# Shaping a nanobody interface against an archaeal radical SAM domain protein

The target is an archaeal radical SAM domain protein, or possibly one domain of it. The site combines its N-terminal segment with nearby loops and several helices.

Target sequence: MNWAFKVIRVRCETALSRSGLPGLDYALNPYTGCAHACIYCYARMYTRNREVSENWGSIVLVKENIVDVLKREVSTHPRGTVGVGTVTDAYQPVEAVYRLTRRSLELLLKHGFHASIQTKNPLILRDIDILTRYRGLVDVGFTVTTLDSEVSRFIEPRAPPPGARVRALEKLSEEGIPVWVFYGPIIPGLNSDEATIEGIIELSRRLNATLYYDPLHVKKFMETPGHALYTYAGRIREEWRSVERKIREECRKLGVVCKPGFANG

Starting nanobody (VHH): QVQLVESGGGLVQPRGSLRLSCAASGFVSDIIVMSWYRQAPGKEREMVSTIVVGYDLTNYSDSVKGRFTISRDNAKNTVYLHMNSLKPEDTAVYYCNAFSSDDDPWGQGTQVTVSS

Computed backbone of the complex, before any changes:
Amino acid sequence: MNWAFKVIRVRCETALSRSGLPGLDYALNPYTGCAHACIYCYARMYTRNREVSENWGSIVLVKENIVDVLKREVSTHPRGTVGVGTVTDAYQPVEAVYRLTRRSLELLLKHGFHASIQTKNPLILRDIDILTRYRGLVDVGFTVTTLDSEVSRFIEPRAPPPGARVRALEKLSEEGIPVWVFYGPIIPGLNSDEATIEGIIELSRRLNATLYYDPLHVKKFMETPGHALYTYAGRIREEWRSVERKIREECRKLGVVCKPGFANG
Amino acid sequence: QVQLVESGGGLVQPRGSLRLSCAASGFVSDIIVMSWYRQAPGKEREMVSTIVVGYDLTNYSDSVKGRFTISRDNAKNTVYLHMNSLKPEDTAVYYCNAFSSDDDPWGQGTQVTVSS
């Protein structure tokens, strides 16, 4: 059964926006909204289009002219690090059709910008040719919230399954592309069991990848009765310290560099 | 580990119709995108149409828009290319491609010939 959603073509005035995130000079977001429909996605809080934010997962805006805008900006903007897909997943399903992320990456990398890419989608492997050509100017992180397909289907109903994400990470690593793992959001009672913690840290060890981790930060849209995560807020407050302790202990044991996500830059 | 088998090619008259099929087998659960490409003698292989698995998302080259339709039967893991208003320029070997986290296989191709 196909996921029904709406795609709307829009025009943008800027391609590179200034970023407030640590380690990033710019952000590039070819799309608004995300068809992965993750129930925890914080990006909806940063989405000004109310129709998209209120119908998260059901509407995606495609910035059809973003590559033309970017062509001008790469000639005038100081070089720096660009977060690709900071409030959307730049490799979500629409990217397979519109290729705006690929075309943007080609321009950025050709002009000496560093691209930092975070995704849940193995579609990024389509672009391994340009990532390997510019290996010194890229890094790629995958969100791996869990290794359990059932948990993933619950919190990330339209995102690729965990196994596919792991295989994509392994292929990128085999090609010498710098990779990292984002284990988050961590929701005690769903994806915080010892097997999950140990498995994701072992994945990071095997890949020689830094692990970033972050608990679920409860947002206003989750505090609505009927939201799937509504009842988990209390568990986070009560259980997070124990979960984080286990993460730190396992990281130390295996020699994996592990950092809290979204720490001050 | 994904195998693709195309069928449905043949000889047709101009303005005729054909339906191509591409059946996927093996490790099909991770397929993200399925596509039709074609290659005419002396030319490079070119994209004809693309469909994103699990979504109502399709794309067509300009040369086939309005004449060709791609569709997928999710239960059979089979992609179809419905070709209408065929022209001699459509003569080519048509290839199916699947893209997944695991591999990017091609079928062996099926010949479509539109008489001139």

All structures and binding effects here are computed, and none is measured. Numbering runs sequentially along each chain and follows no antibody scheme. Each trial mutates the incumbent, the best binder design so far, and is compared with it.

## CDR2 beside target P93

Trial 1 makes V52→S, replacing a valine that rests against target P93. The result is a large predicted loss. The variant has no reliable placement on the target, so a need for valine's nonpolar bulk is only a guess.

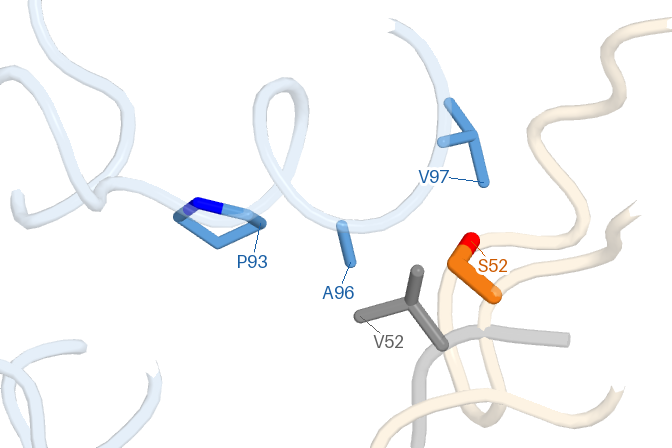
Binder V52→S, with the old side chain gray, the new one orange and target P93, A96 and V97 blue. Here and below, any dashes link polar atoms that lie close in one sampled model; the text follows the consensus of the predictions, so the two can differ.

Trial 2 pairs V52→Y with F99→L in CDR3. The valine touches target P93, while the phenylalanine lies against target L123, L125 and R126. The modelled interaction gets much weaker. Again no dependable binding arrangement emerges, and either mutation could be responsible.

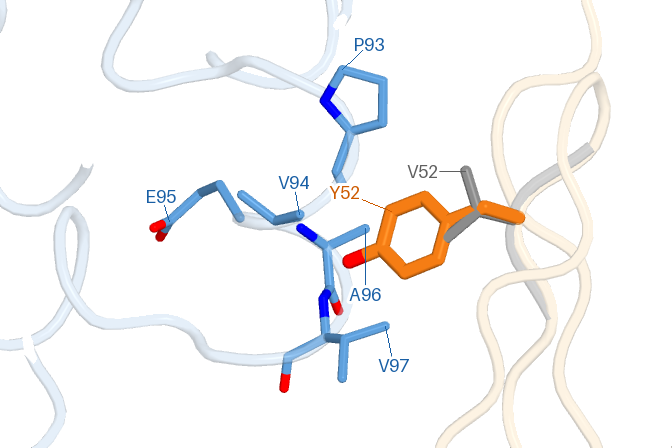
Binder V52→Y, overlaid on the earlier design's pose beside target P93, V94, E95, A96 and V97.

## CDR3 against the target's leucines

Trial 3 tests F99→I alone, exchanging the ring that meets target L123, L125 and R126 for a branched chain. This is a far poorer predicted binder. Isoleucine keeps L123 and R126 but misses L125, and binder D102 loses its backbone hydrogen bond to target K171. Hydrophobicity apparently cannot substitute for the ring's reach and shape.

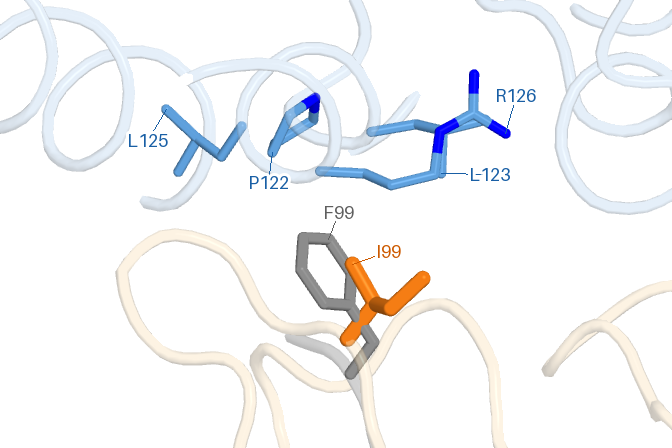
Binder F99→I beside target P122, L123, L125 and R126.

Trial 4, F99→W, enlarges the ring that contacts those same target residues. A large predicted loss follows. Tryptophan may be too bulky, but there is no trustworthy model of the complex to check this against.

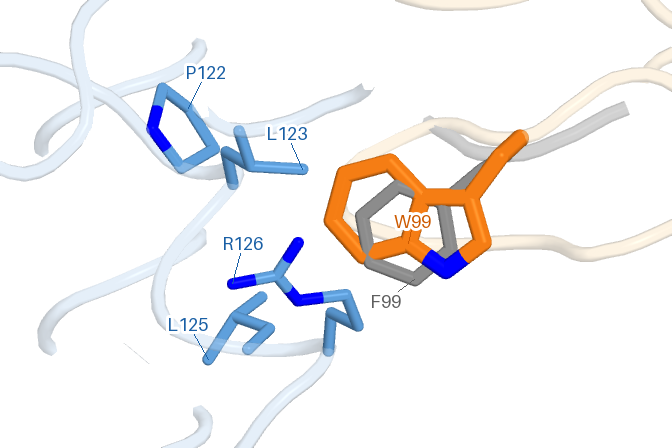
Binder F99→W with target P122, L123, L125 and R126.

## CDR2 at the target's N-terminus

Trial 5 makes Y55→L. The tyrosine nestles among target W3, F5, A35 and P93, hydrogen-bonds to the backbones of A35 and R158, and bonds to N2 through its own backbone. The modelled interaction weakens sharply. Leucine reaches only target F5, P93 and R158. Nearby, binder G54 and D56 lose their hydrogen bonds to target W3 and N2, and binder L57 leaves P93. A ring here probably helps seat the whole loop.

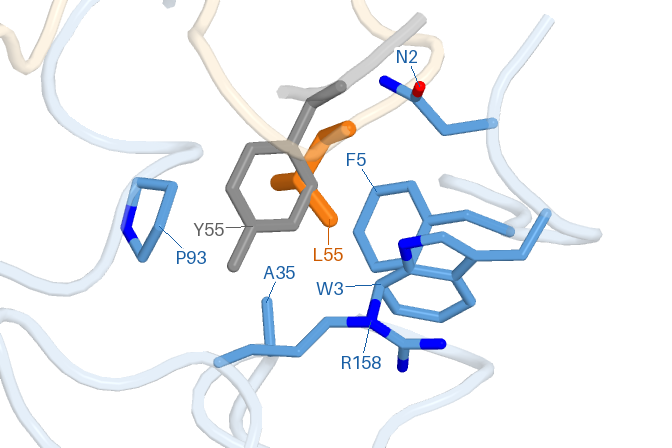
Binder Y55→L among target N2, W3, F5, A35, P93 and R158.

Trial 6, Y55→F, removes just the hydroxyl that bonds to the backbones of target A35 and R158. It brings a predicted gain and becomes the incumbent. Phenylalanine contacts target W3, F5, P93 and R158 and retains the backbone bond to N2. The hydroxyl seems dispensable, perhaps because its bonds do little to repay the cost of leaving water.

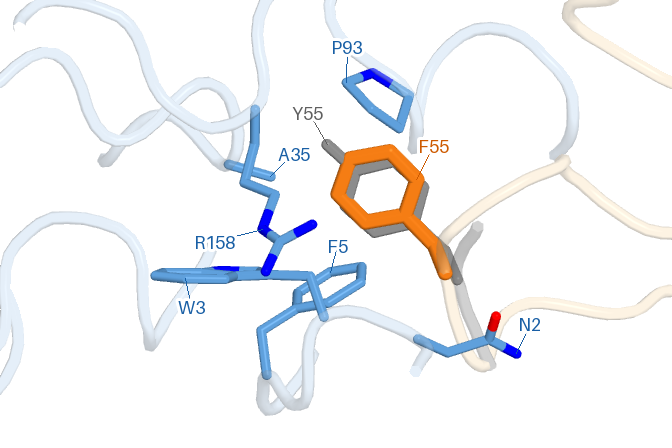
Binder Y55→F among target N2, W3, F5, A35, P93 and R158.

## CDR3 between the target's helices

Trial 7 makes S101→I, where the small polar serine touches target P122 and A164. The modelled interaction gets stronger, and I101 is carried forward. Isoleucine adds target L125 and R167, plausibly burying more nonpolar surface.

Other contacts shift too. Binder I32 gains target L123, and binder D56 gains target A4 and a backbone hydrogen bond with W3. Binder F27 and F99 let go of target R167 and L123 respectively, and binder F55 loses its bond to target N2.

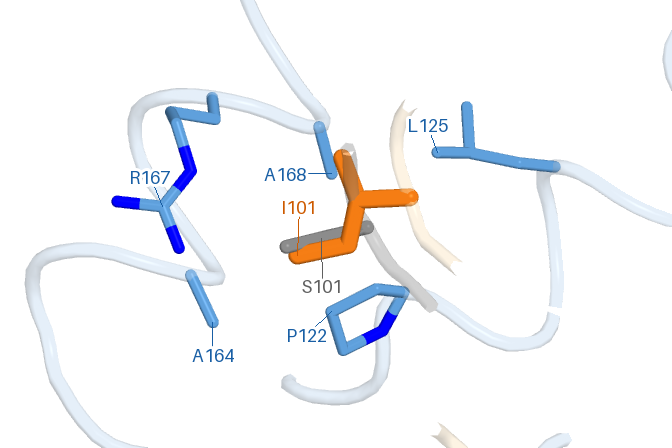
Binder S101→I beside target P122, L125, A164, R167 and A168.

## CDR2 along target W3 and F5

Trial 8 combines D56→V with D104→T in CDR3. D56 hydrogen-bonds to target N2, pairs backbones with W3 and touches A4, whereas D104 has no lasting target contact. The variant is a better predicted binder, so both mutations stay.

Valine lies along target N2, W3 and A4 with the backbone pairing intact, binder F99 regains target L123, and binder T104 finds no stable partner. Valine's packing is a plausible cause, but neither mutation is tested alone, and each removes a negative charge.

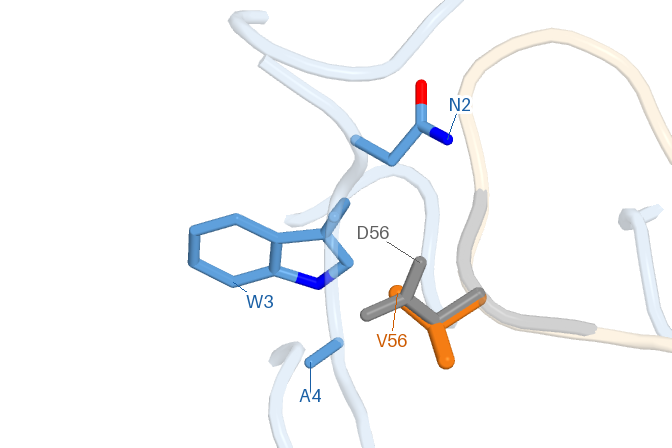
Binder D56→V alongside target N2, W3 and A4.

Trial 9, L57→T, changes a leucine spanning target F5, P93, V94 and V97. The outcome is a predicted loss. Threonine only grazes those residues, and binder F99 slips off target L123. This hydrophobic patch likely suits a longer, less polar side chain.

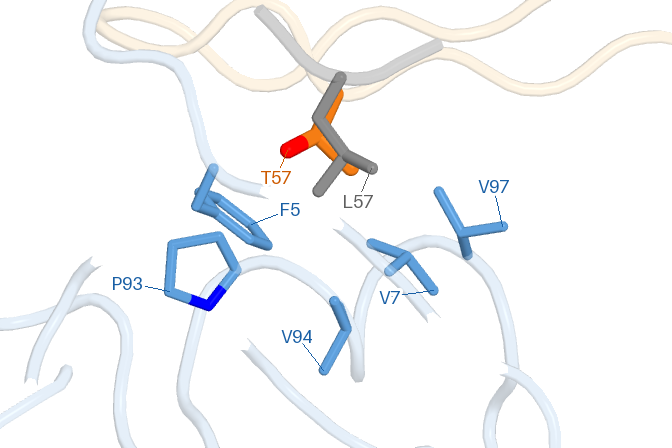
Binder L57→T near target F5, V7, P93, V94 and V97.

Trial 10, F55→D, puts a carboxylate where the incumbent's ring meets target W3, F5, A35, P93 and R158. The predicted loss is large. Aspartate retains only P93, binder G54 and V56 lose their backbone bonds with target W3, and binder L57 parts from P93. A short, charged group probably fits these largely nonpolar surroundings poorly.

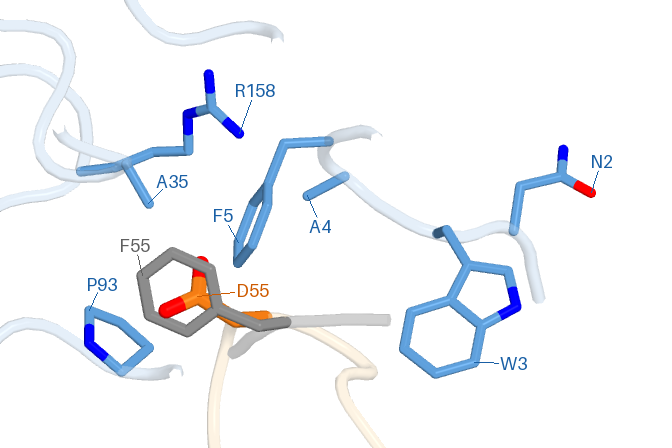
Binder F55→D with target W3, F5, A35, P93 and R158.

Trial 11, F55→E, swaps the same ring, with the same partners, for a longer acid. The modelled interaction becomes much weaker. Glutamate touches target P93 and forms a salt bridge with R158, yet both backbone bonds to W3 vanish, as does binder V56's contact with target A4. The ion pair apparently cannot compensate for lost ring packing and backbone pairing.

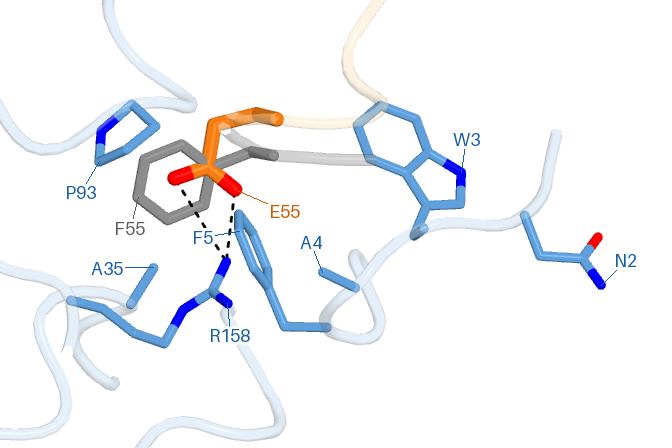
Binder F55→E with target W3, F5, A35, P93 and R158.

Trial 12, F55→Y, returns the hydroxyl to the ring lying among target W3, F5, A35, P93 and R158. Predicted binding is essentially unchanged, and F55 stays. Tyrosine contacts target W3, F5 and P93 and hydrogen-bonds to the R158 backbone. Phenylalanine's earlier advantage therefore seems to depend on the surrounding binder sequence.

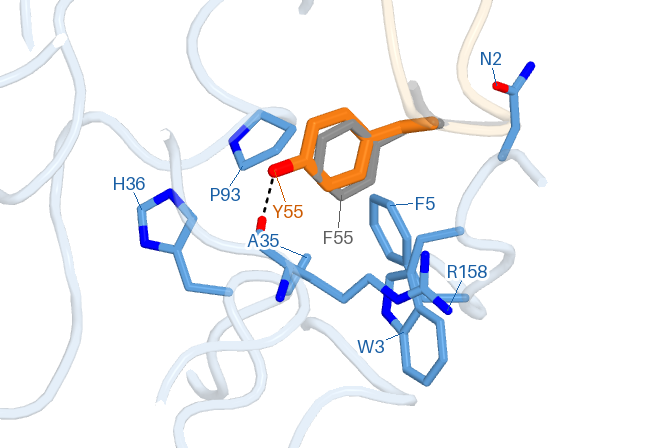
Binder F55→Y among target W3, F5, A35, H36, P93 and R158.

## Across CDR2, CDR3 and CDR1

Trial 13 repeats F55→Y in that pocket and adds I101→L, replacing an isoleucine that touches target P122, L125, A164 and R167. The modelled interaction holds about level, and the incumbent remains. Tyrosine behaves as in trial 12, while leucine keeps all of isoleucine's partners except L125. Position 101 appears to tolerate either branching pattern.

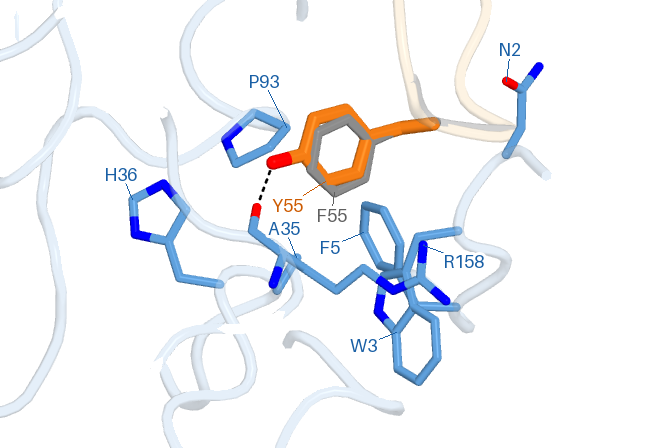
The pair's F55→Y mutation among target W3, F5, A35, H36, P93 and R158.

Trial 14, F99→Y, adds a hydroxyl to the ring resting on target L123, L125 and R126. This gives a much poorer predicted binder. Tyrosine still touches L125 and R126 and hydrogen-bonds to their backbones, but loses L123. Accommodating the hydroxyl may displace the ring or cost more in shed water than the new bonds return.

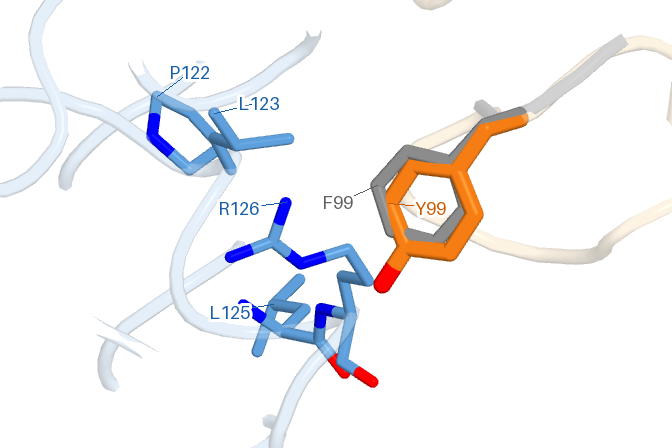
Binder F99→Y beside target P122, L123, L125 and R126.

Trial 15, D102→G, removes a side chain that now forms salt bridges with target R167 and K171. There is no appreciable predicted change, and D102 is retained. Glycine merely brushes K171, suggesting that those bridges contribute little overall, as is common when water competes for the charges.

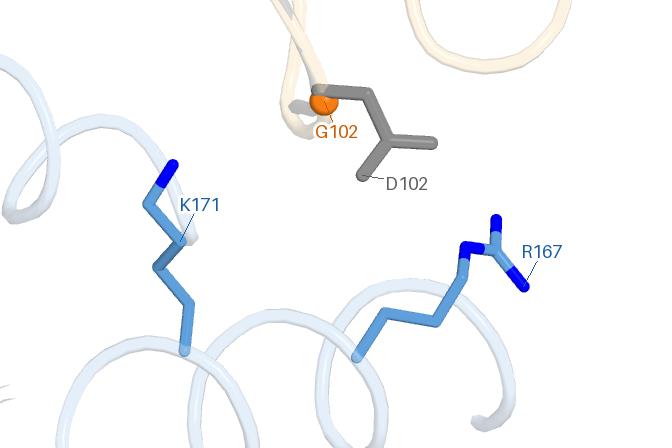
Binder D102→G near target R167 and K171.

Trial 16 combines D30→I in CDR1 with V52→T. D30 forms a salt bridge with target R167, while V52 now only skims target P93, A96 and V97. A large predicted loss results. I30 has no consistent target partner, T52 lightly touches P93 and A96, and binder V56 loses its packing against target W3 and A4, along with its backbone bond to W3. The missing bridge, a disturbed CDR2 or both could be responsible.

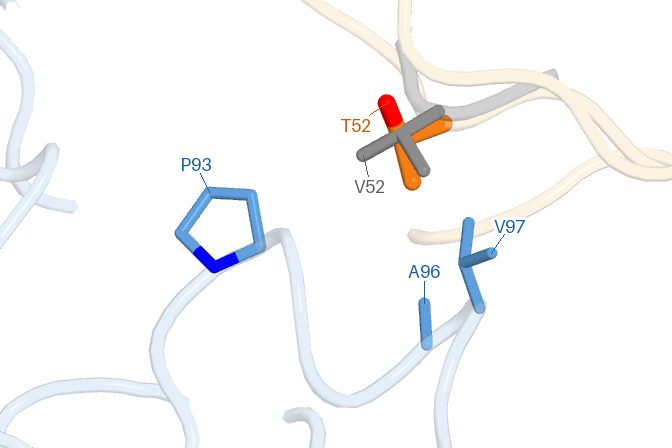
Binder V52→T near target P93, A96 and V97.

## The whole interface

The best design overall comes from trial 8 and carries Y55→F, D56→V, S101→I and D104→T. It is a far better predicted binder than the start, with a confidently modelled interface.

Final sequence: QVQLVESGGGLVQPRGSLRLSCAASGFVSDIIVMSWYRQAPGKEREMVSTIVVGFVLTNYSDSVKGRFTISRDNAKNTVYLHMNSLKPEDTAVYYCNAFSIDDTPWGQGTQVTVSS

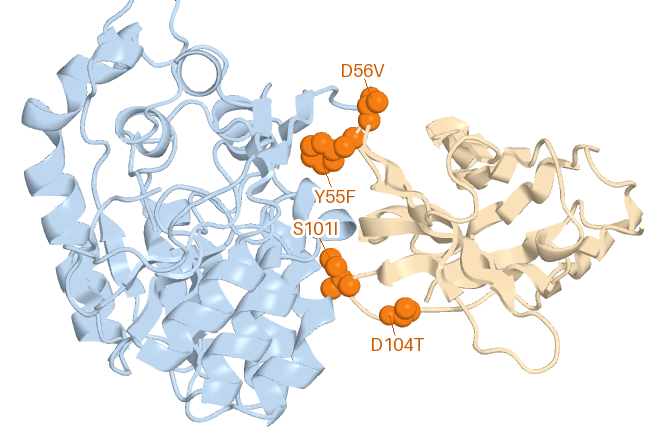
The final complex, with the target pale blue, the binder pale orange and side chains that differ from the start as orange spheres.

In the binder's CDR2, the predictions favor phenylalanine or tyrosine at 55, flanked by backbone pairing of G54 and V56 with target W3, and leucine at 57 across the neighboring hydrophobic patch. In CDR3 they favor phenylalanine specifically at 99 and a branched hydrophobic residue at 101, while the charge at 102 looks optional.

They argue against leucine or acids at 55, threonine at 57, and isoleucine, tryptophan or tyrosine at 99. Binder V52 is worth preserving despite its light contacts, as is D30, though its role is never isolated. Overall, this target's modelled preference is for well-fitted nonpolar packing and intact backbone pairing over extra side-chain hydrogen bonds or salt bridges.